Researcher: The target is a response regulatory domain-containing protein from Planctomycetota: MTGPKILIACVDTDLRNGCFDGAGAIGLRADAVGDQKGLKKRLSKDSYDLVILQGDLQADDLGEAKLLELEEGADISNIGERIKSLIEVPEFDPESVEDLPPASPLPWKKNMPTKKKAKTKDEHSGD

The starting nanobody, numbered sequentially, is: EVQLVESGGGVVQPGGSLRLSCVASRIIDSLYSVAWYRQTPGNQRDWLATIFFTGSTKYADSVKGRFTVSRDNAKNTVYLQMNSLRPEDTALYYCRDLYPNYWGQGTLVTVSS

A model of the two together, with the target as the first chain:
Amino acid sequence: MTGPKILIACVDTDLRNGCFDGAGAIGLRADAVGDQKGLKKRLSKDSYDLVILQGDLQADDLGEAKLLELEEGADISNIGERIKSLIEVPEFDPESVEDLPPASPLPWKKNMPTKKKAKTKDEHSGD
Amino acid sequence: EVQLVESGGGVVQPGGSLRLSCVASRIIDSLYSVAWYRQTPGNQRDWLATIFFTGSTKYADSVKGRFTVSRDNAKNTVYLQMNSLRPEDTALYYCRDLYPNYWGQGTLVTVSS
């Protein structure tokens, strides 16, 4: 399942990394760039639901993306909440196991007859 | 096209240690946030630990103090160090790159005397 797509275009590396982690904490895919050239390249190749902008960067051709501008030194401790206020964010919890792939056949079911080893010791213990 | 490959599984006795690795199988940008999970023989699935892009970590209570997750960005690899292993830690262990949600196929850990 693909959620909304975020572009983080922040000149300040600490803000860029913080926004990246903040988006990740609420389950969002983000791309990150630190300069005007990267910003133009990403916008020419992809469409985004939100662009987070900081520094003297110009975001042309946003399409329908929302824009969040950050000041130098912005407090981004609540950045996840700010993102949710601008775009619809599906519920995502990396600690939940409900979205894991379906169970596949497990090796130990096939090779687990009793408490002894399934194979001879050294040639099949892997590397 | 990106696949994650787990390694380091094996058979150990109770009280033993193993270090698992999670690496992207293609040359790409860095792994982002990575989580470790396991699936036991009874098909119980557990989240174990997450390491975020910035290096921050979280652990499930059941493994806190025994398991440590770390990353080596130069090798594009995330590790799970498992100490004081118990029979109930027997499981298929796998990693997940949370964004864009890539999965590994798993590495088997058997804790048995």
């Amino acid at each position: 399942m693909t959620g909304p797509k975020i572009l983080i275009a922040c000149v300040d590396t600490d803000l860029r990394n913080g926004c990246f982690d903040g988006a990740g904490a609420i389950g969002l895919r983000a791309d990150a760039v630190g300069d005007q050239k990267g910003l133009k390249k990403r916008l020419s190749k992809d469409s985004y639901d939100l662009v987070i902008l900081q520094g003297d960067l110009q975001a042309d051709d946003l399409g329908e993306a929302k824009l969040l501008e950050l000041e130098e030194g912005a407090d981004i401790s609540n950045i996840g909440e700010r993102i949710k206020s601008l775009i619809e964010v599906p519920e995502f919890d990396p600690e939940s196991v409900e979205d894991l792939p379906p169970a596949s056949p497990l090796p130990w079911k096939k090779n687990m007859p009793t408490k002894k080893k399934a194979k001879t010791k050294d040639e099949h213990s892997g590397d | 096209e990106v696949q994650l490959v787990e390694s380091g599984g094996g058979v150990v006795q109770p009280g033993g240690s193993l270090r698992l690795s999670c690496v992207a199988s293609r040359i790409i940008d860095s792994l982002y946030s990575v989580a470790w999970y396991r699936q036991t023989p009874g098909n119980q699935r557990d989240w174990l630990a997450t390491i975020f892009f910035t290096g921050s970590t979280k652990y499930a209570d059941s493994v806190k103090g025994r398991f440590t997750v770390s990353r080596d960005n130069a090798k594009n690899t995330v590790y799970l160090q498992m100490n004081s292993l118990r029979p109930e830690d027997t499981a298929l262990y796998y990693c997940r790159d949370l964004y864009p949600n890539y999965w590994g196929q798993g590495t088997l850990v058997t804790v048995s005397s």

Modeller: All structures and binding outcomes here are computed predictions, not measurements.

Researcher: What verdict would you give Ser30Asp with Phe52Leu in the nanobody?

Modeller: Favourable; predicted binding goes up. The starting design has no reliable placement, whereas here Leu52 in CDR2 rests against target Asp21. Asp30 in CDR1 makes no lasting contact, though the two effects can't be separated. This mutant becomes the current lead.

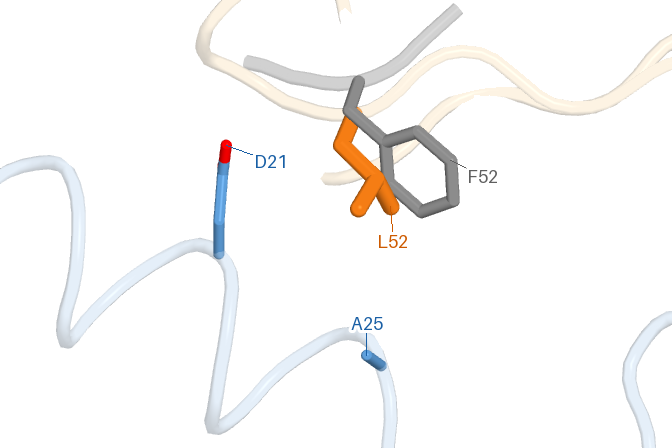
Phe52Leu near target Asp21 and Ala25, with the old side chain gray, the new one orange and target residues blue. Dashes in these pictures mark polar contacts in a single prediction; the text follows the consensus of the predictions, so the two can differ.

Researcher: Does Ala35Tyr do anything to binding?

Modeller: Yes, it strengthens predicted binding, and we keep it. This CDR1 alanine had no stable contact. Tyrosine apparently fills the gap, its ring meeting target Phe92 and Pro94 while it hydrogen-bonds to the target's Gly24 backbone. Binder Tyr32 also gains a hydrogen bond to target Ala30, and binder Asp97 a salt bridge to target Arg29.

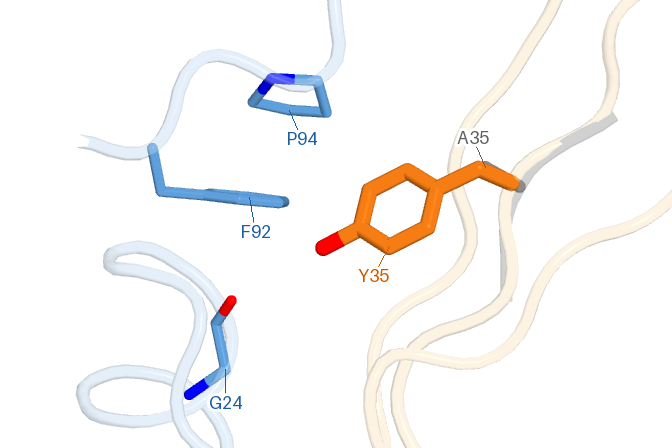
Ala35Tyr with target Gly24, Phe92 and Pro94.

Researcher: Is binding lost with Leu98Pro?

Modeller: Yes, modelled binding declines. Leu98 in CDR3 covers target Gly24, Gly27, Arg29 and Phe92. Proline keeps only Phe92, and binder Tyr32 loses its hydrogen bond, which may explain the drop in this setting.

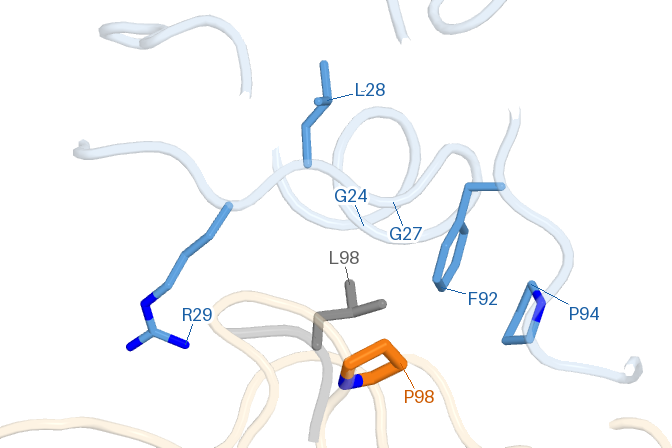
Leu98Pro with target Gly24, Gly27, Arg29 and Phe92.

Researcher: Is Leu98Tyr better, worse or a tie?

Modeller: Worse, by prediction. The larger ring retains target Gly27 and Phe92 but gives up Gly24 and Arg29. Binder Tyr32 switches hydrogen-bond partners and binder Arg45 leaves target Leu100, suggesting that tyrosine unsettles the wider fit.

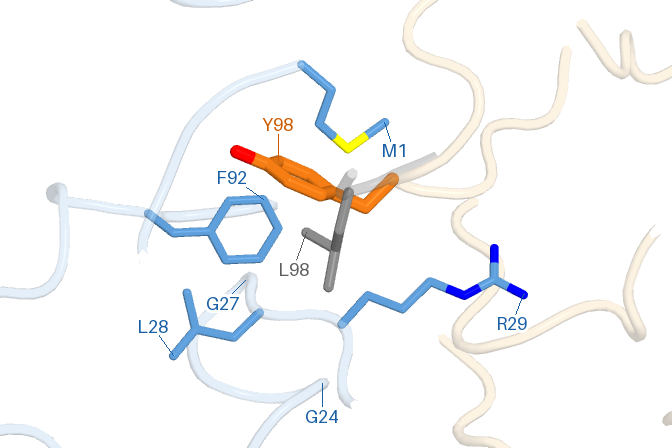
Leu98Tyr with target Gly24, Gly27, Arg29 and Phe92.

Researcher: What's the verdict on Thr54Arg plus Leu98Tyr?

Modeller: Unfavourable, with far weaker predicted binding and no dependable placement. Thr54 in CDR2 had touched target Asn17 and hydrogen-bonded to Asp21 through both side chain and backbone. Leu98Tyr alone costs less, so the long arginine probably adds damage, despite a charge that complements Asp21.

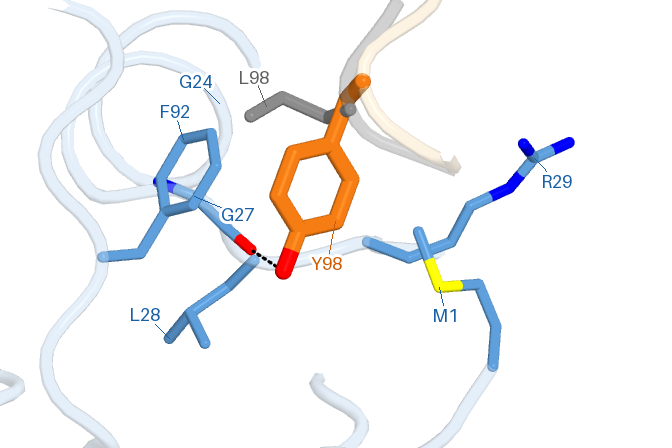
Leu98Tyr in the double mutant, with target Gly24, Gly27, Arg29 and Phe92.

Researcher: How would you judge Leu52Glu with Asp97Ala?

Modeller: Unfavourable; computed binding falls steeply, leaving the docking uncertain. Glutamate would put negative charge beside target Asp21, while alanine removes CDR3's salt bridge to target Arg29. Either could be responsible.

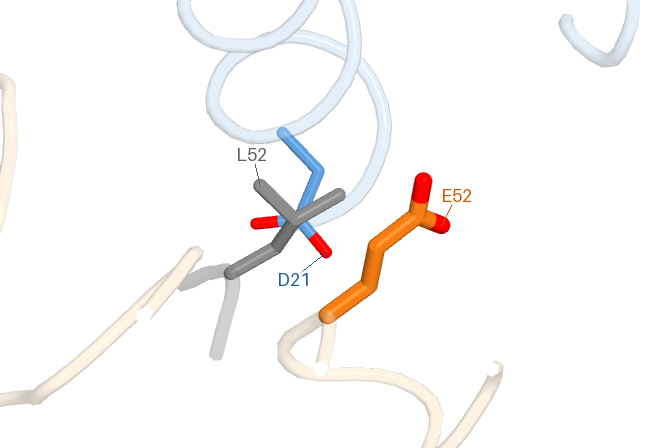
Leu52Glu with target Asp21.

Researcher: Does Leu52Asn alone affect binding?

Modeller: Yes, it greatly weakens predicted binding, with no trustworthy pose remaining. Asparagine is uncharged and near leucine's size, so leucine's shape and nonpolar surface seem to matter against target Asp21.

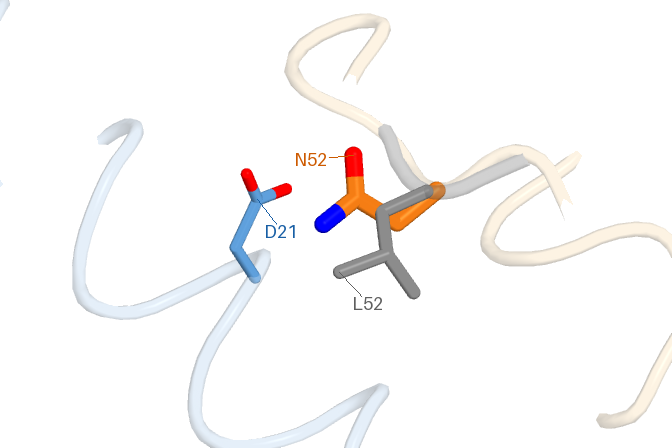
Leu52Asn laid onto the earlier design's pose, with target Asp21.

Researcher: Does Tyr35Pro cost any binding?

Modeller: Yes, predicted binding declines. Proline only grazes target Pro94, giving up the Phe92 contact and Gly24 hydrogen bond, and binder Tyr32 loses its bond too. Like alanine, it is probably too short.

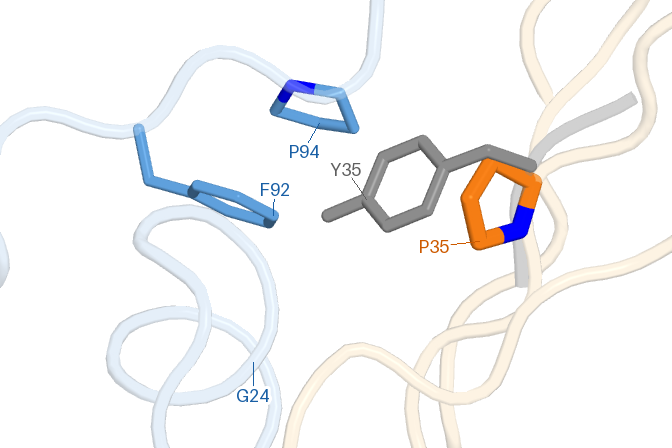
Tyr35Pro with target Gly24, Phe92 and Pro94.

Researcher: Tag Tyr32Asn as better, worse or a tie.

Modeller: Better in the prediction, making it the current lead. This CDR1 tyrosine lay against target Phe20 and Arg29 and bonded to the Ala30 backbone. Asparagine keeps Phe20 and hydrogen-bonds to that residue's backbone instead. Binder Asp29 gains a salt bridge with target Arg42, though it also nears the like-charged target Asp31. The smaller amide may let the loop settle more comfortably.

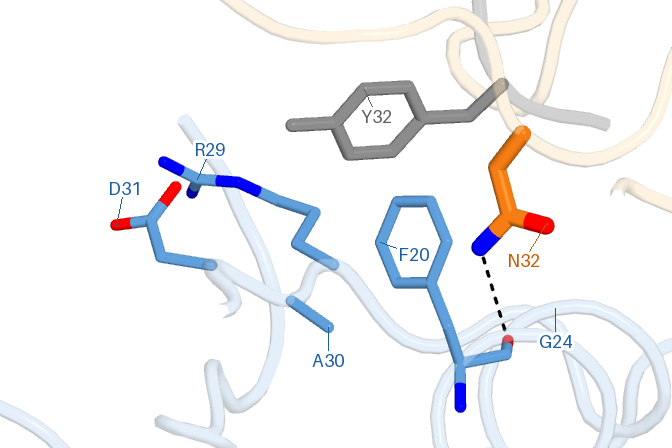
Tyr32Asn with target Phe20, Arg29 and Ala30.

Researcher: And the verdict on Phe53Leu with Lys58Arg?

Modeller: Unfavourable, with much weaker modelled binding and no credible placement. In CDR2, Phe53 had leaned on target Asn17 and Phe20, and Lys58 had formed a salt bridge with target Glu95. Both mutations look conservative, and the blame can't be divided.

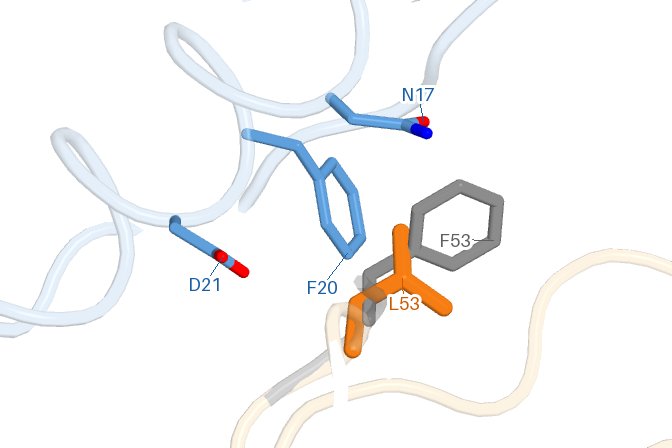
Phe53Leu with target Asn17, Phe20 and Asp21.

Researcher: What verdict does Ser33Leu get?

Modeller: Unfavourable; predicted binding drops sharply. This CDR1 serine just brushes target Gly24 and Ala25, while leucine presses against Gly24. The contacts don't explain the drop, but there may be little room beside this helix.

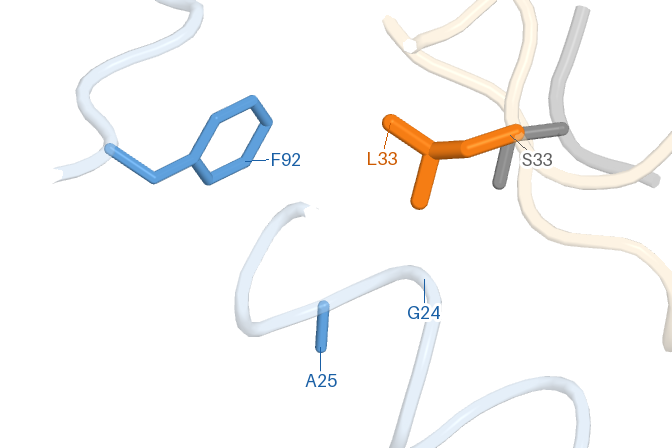
Ser33Leu with target Gly24, Ala25 and Phe92.

Researcher: Does Phe53Val change binding?

Modeller: Yes, computed binding is far weaker. Valine still touches target Phe20, but the Asn17 contact and the backbone hydrogen bond to Asp21 disappear, as does binder Asn32's bond to Phe20. A broad ring seems necessary to span this stretch of helix.

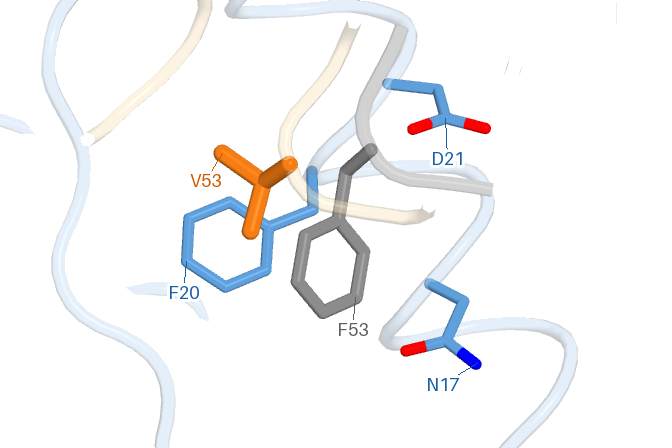
Phe53Val with target Asn17, Phe20 and Asp21.

Researcher: Is binding lost with Thr54Val?

Modeller: Yes, it is predicted to decline. Valine mimics threonine's shape, keeping the contacts with target Asn17 and Asp21 and the backbone hydrogen bond. But it lacks the hydroxyl that bonds to Asp21, which is the likely cause. Binder Asn32's hydrogen bond also goes.

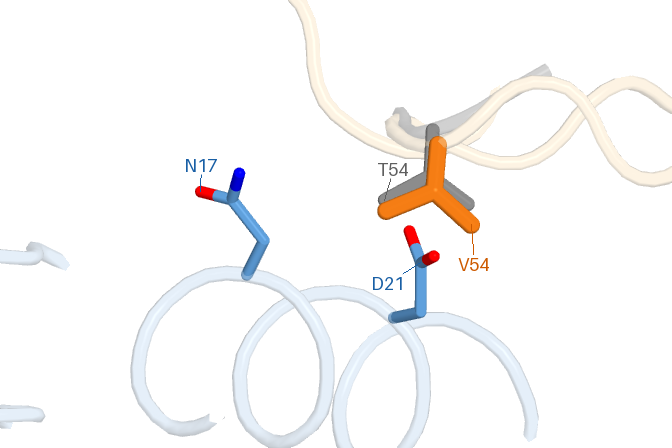
Thr54Val with target Asn17 and Asp21.

Researcher: Better, worse or a tie for Leu98Pro with Asn101Ser?

Modeller: Better, as modelled, so both carry forward. CDR3 position 98 trades target Phe92 for Gly24, keeping Gly27, and position 101 gives up a faint contact with target Pro101. In the framework, Tyr37 gains target Pro94 and Trp103 gains target Pro102. Proline alone hurt earlier, so the difference could come from Ser101 or the Asn32 now present.

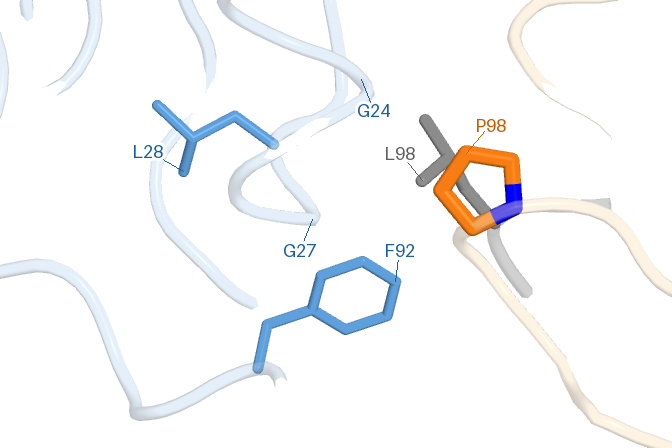
Leu98Pro with target Gly24, Gly27 and Phe92.

Researcher: What's the verdict on Ser33Leu in this background?

Modeller: Unfavourable, with weaker predicted binding. Serine skims target Gly24, whereas leucine meets both Gly24 and Ala25, but binder Trp103 loses target Pro102. Added bulk here may disturb the fit elsewhere.

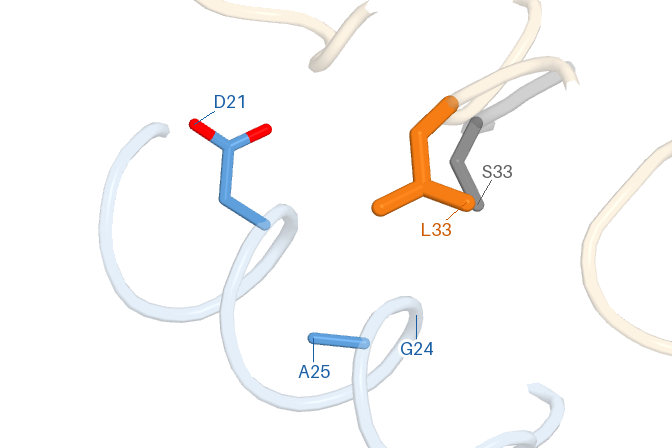
Ser33Leu with target Asp21, Gly24 and Ala25.

Researcher: How would you rate reverting with Asp30Ser?

Modeller: Neutral; predicted binding is about flat, so Asp30 stays. Serine sits against target Phe20, which aspartate only grazes. The charge seems dispensable, hinting that Leu52 mattered more in the first mutant.

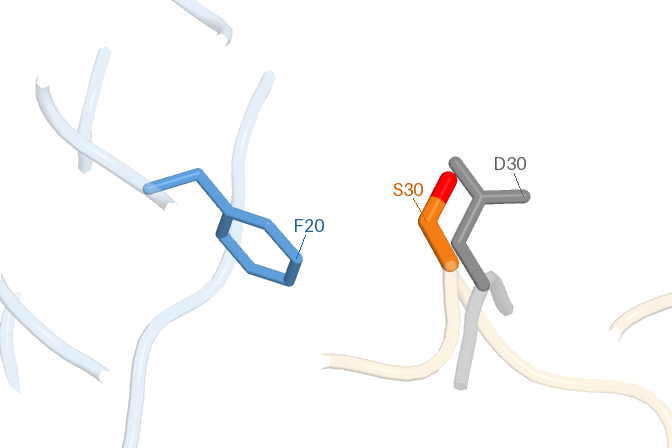
Asp30Ser with target Phe20.

Researcher: Does Ser56Lys do anything to binding?

Modeller: Yes, it strengthens modelled binding and joins the current lead. This CDR2 serine had no consistent contact, while lysine lightly touches target Asp21. Opposite charges may help, but no salt bridge appears. The pose also shifts, costing framework contacts with target Pro101, Pro102 and Leu106, so the contacts alone don't explain the gain.

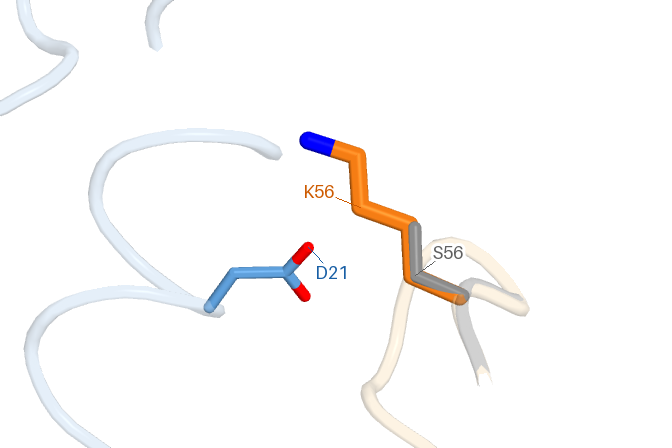
Ser56Lys with target Asp21, the old binder laid onto the new pose.

Researcher: Is binding lost with Leu52Ile plus Pro100Glu?

Modeller: Yes, predicted binding declines severely. Isoleucine still meets target Asp21, and CDR3 position 100 has no stable contact either way. The pose moves, and binder Tyr99 and Trp103 even gain hydrogen bonds. Isoleucine's different branching or the loss of proline's rigidity could be responsible, but neither is isolated.

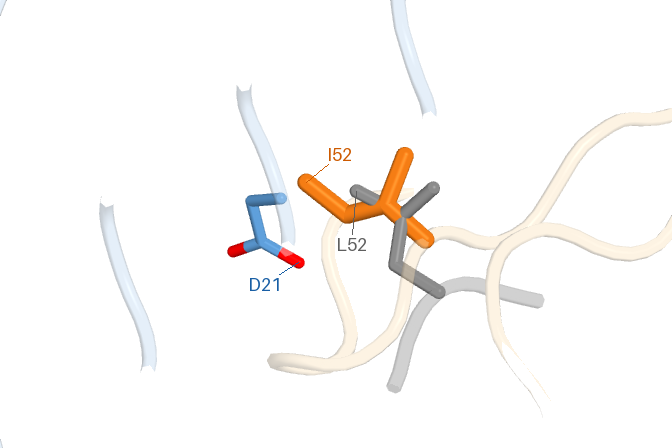
Leu52Ile with target Asp21.

Researcher: Is Pro100Tyr better, worse or a tie?

Modeller: Worse, the prediction says. Neither residue holds a contact with the target, yet the pose shifts and binder Pro98 leaves target Gly24. Pro100 may help by shaping CDR3.

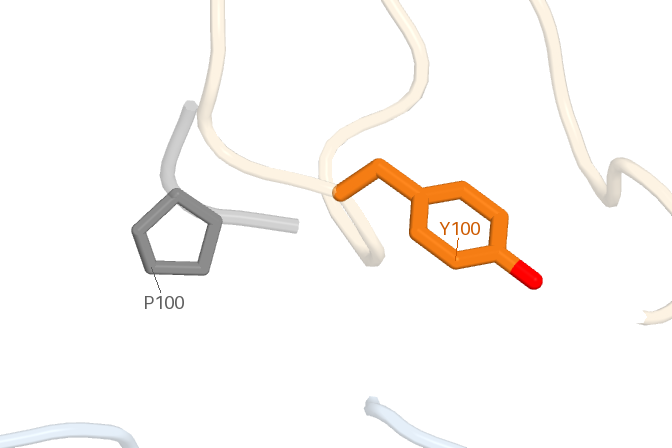
Pro100Tyr, with the old binder laid onto the new pose and no target residue close enough to draw.

Researcher: Which design is best overall?

Modeller: The one combining Ser30Asp, Tyr32Asn, Ala35Tyr, Phe52Leu, Ser56Lys, Leu98Pro and Asn101Ser. It is predicted to bind far better than the start, with a confidently modelled interface.

Its sequence is: EVQLVESGGGVVQPGGSLRLSCVASRIIDDLNSVYWYRQTPGNQRDWLATILFTGKTKYADSVKGRFTVSRDNAKNTVYLQMNSLRPEDTALYYCRDPYPSYWGQGTLVTVSS

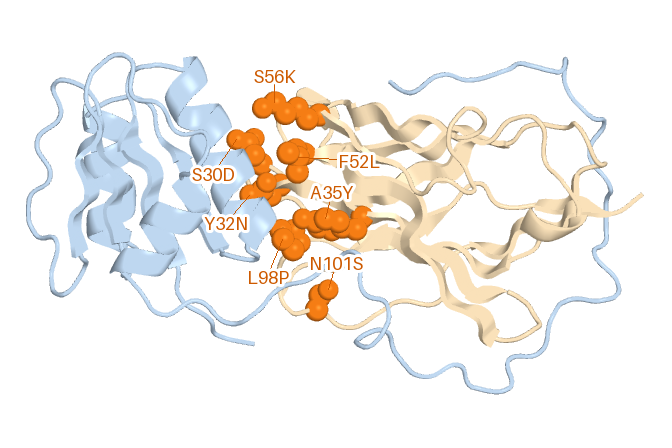
The final complex, target pale blue and binder pale orange, with side chains that differ from the start as orange spheres.

Researcher: What does this target want from a binder?

Modeller: The predictions favour a close fit along the target helix from Asn17 to Ala25. On the binder, that means leucine at 52, an aromatic ring at 53, threonine's hydroxyl at 54 and a small amide at 32, with Tyr35 linking that helix to target Phe92 and Pro94. Lysine is favoured at 56 and proline at 100, while proline at 98 depends on the rest of the sequence.

Binder Asp29 and Lys58 pair with target Arg42 and Glu95, and framework Tyr37, Arg45 and Trp103 hold the target loop from Pro94 to Pro101, though none of these is tested alone.

The predictions argue against bulk at binder position 33, polar residues at 52, small side chains at 35 or 53, losing the hydroxyl at 54, and tyrosine at 98 or 100.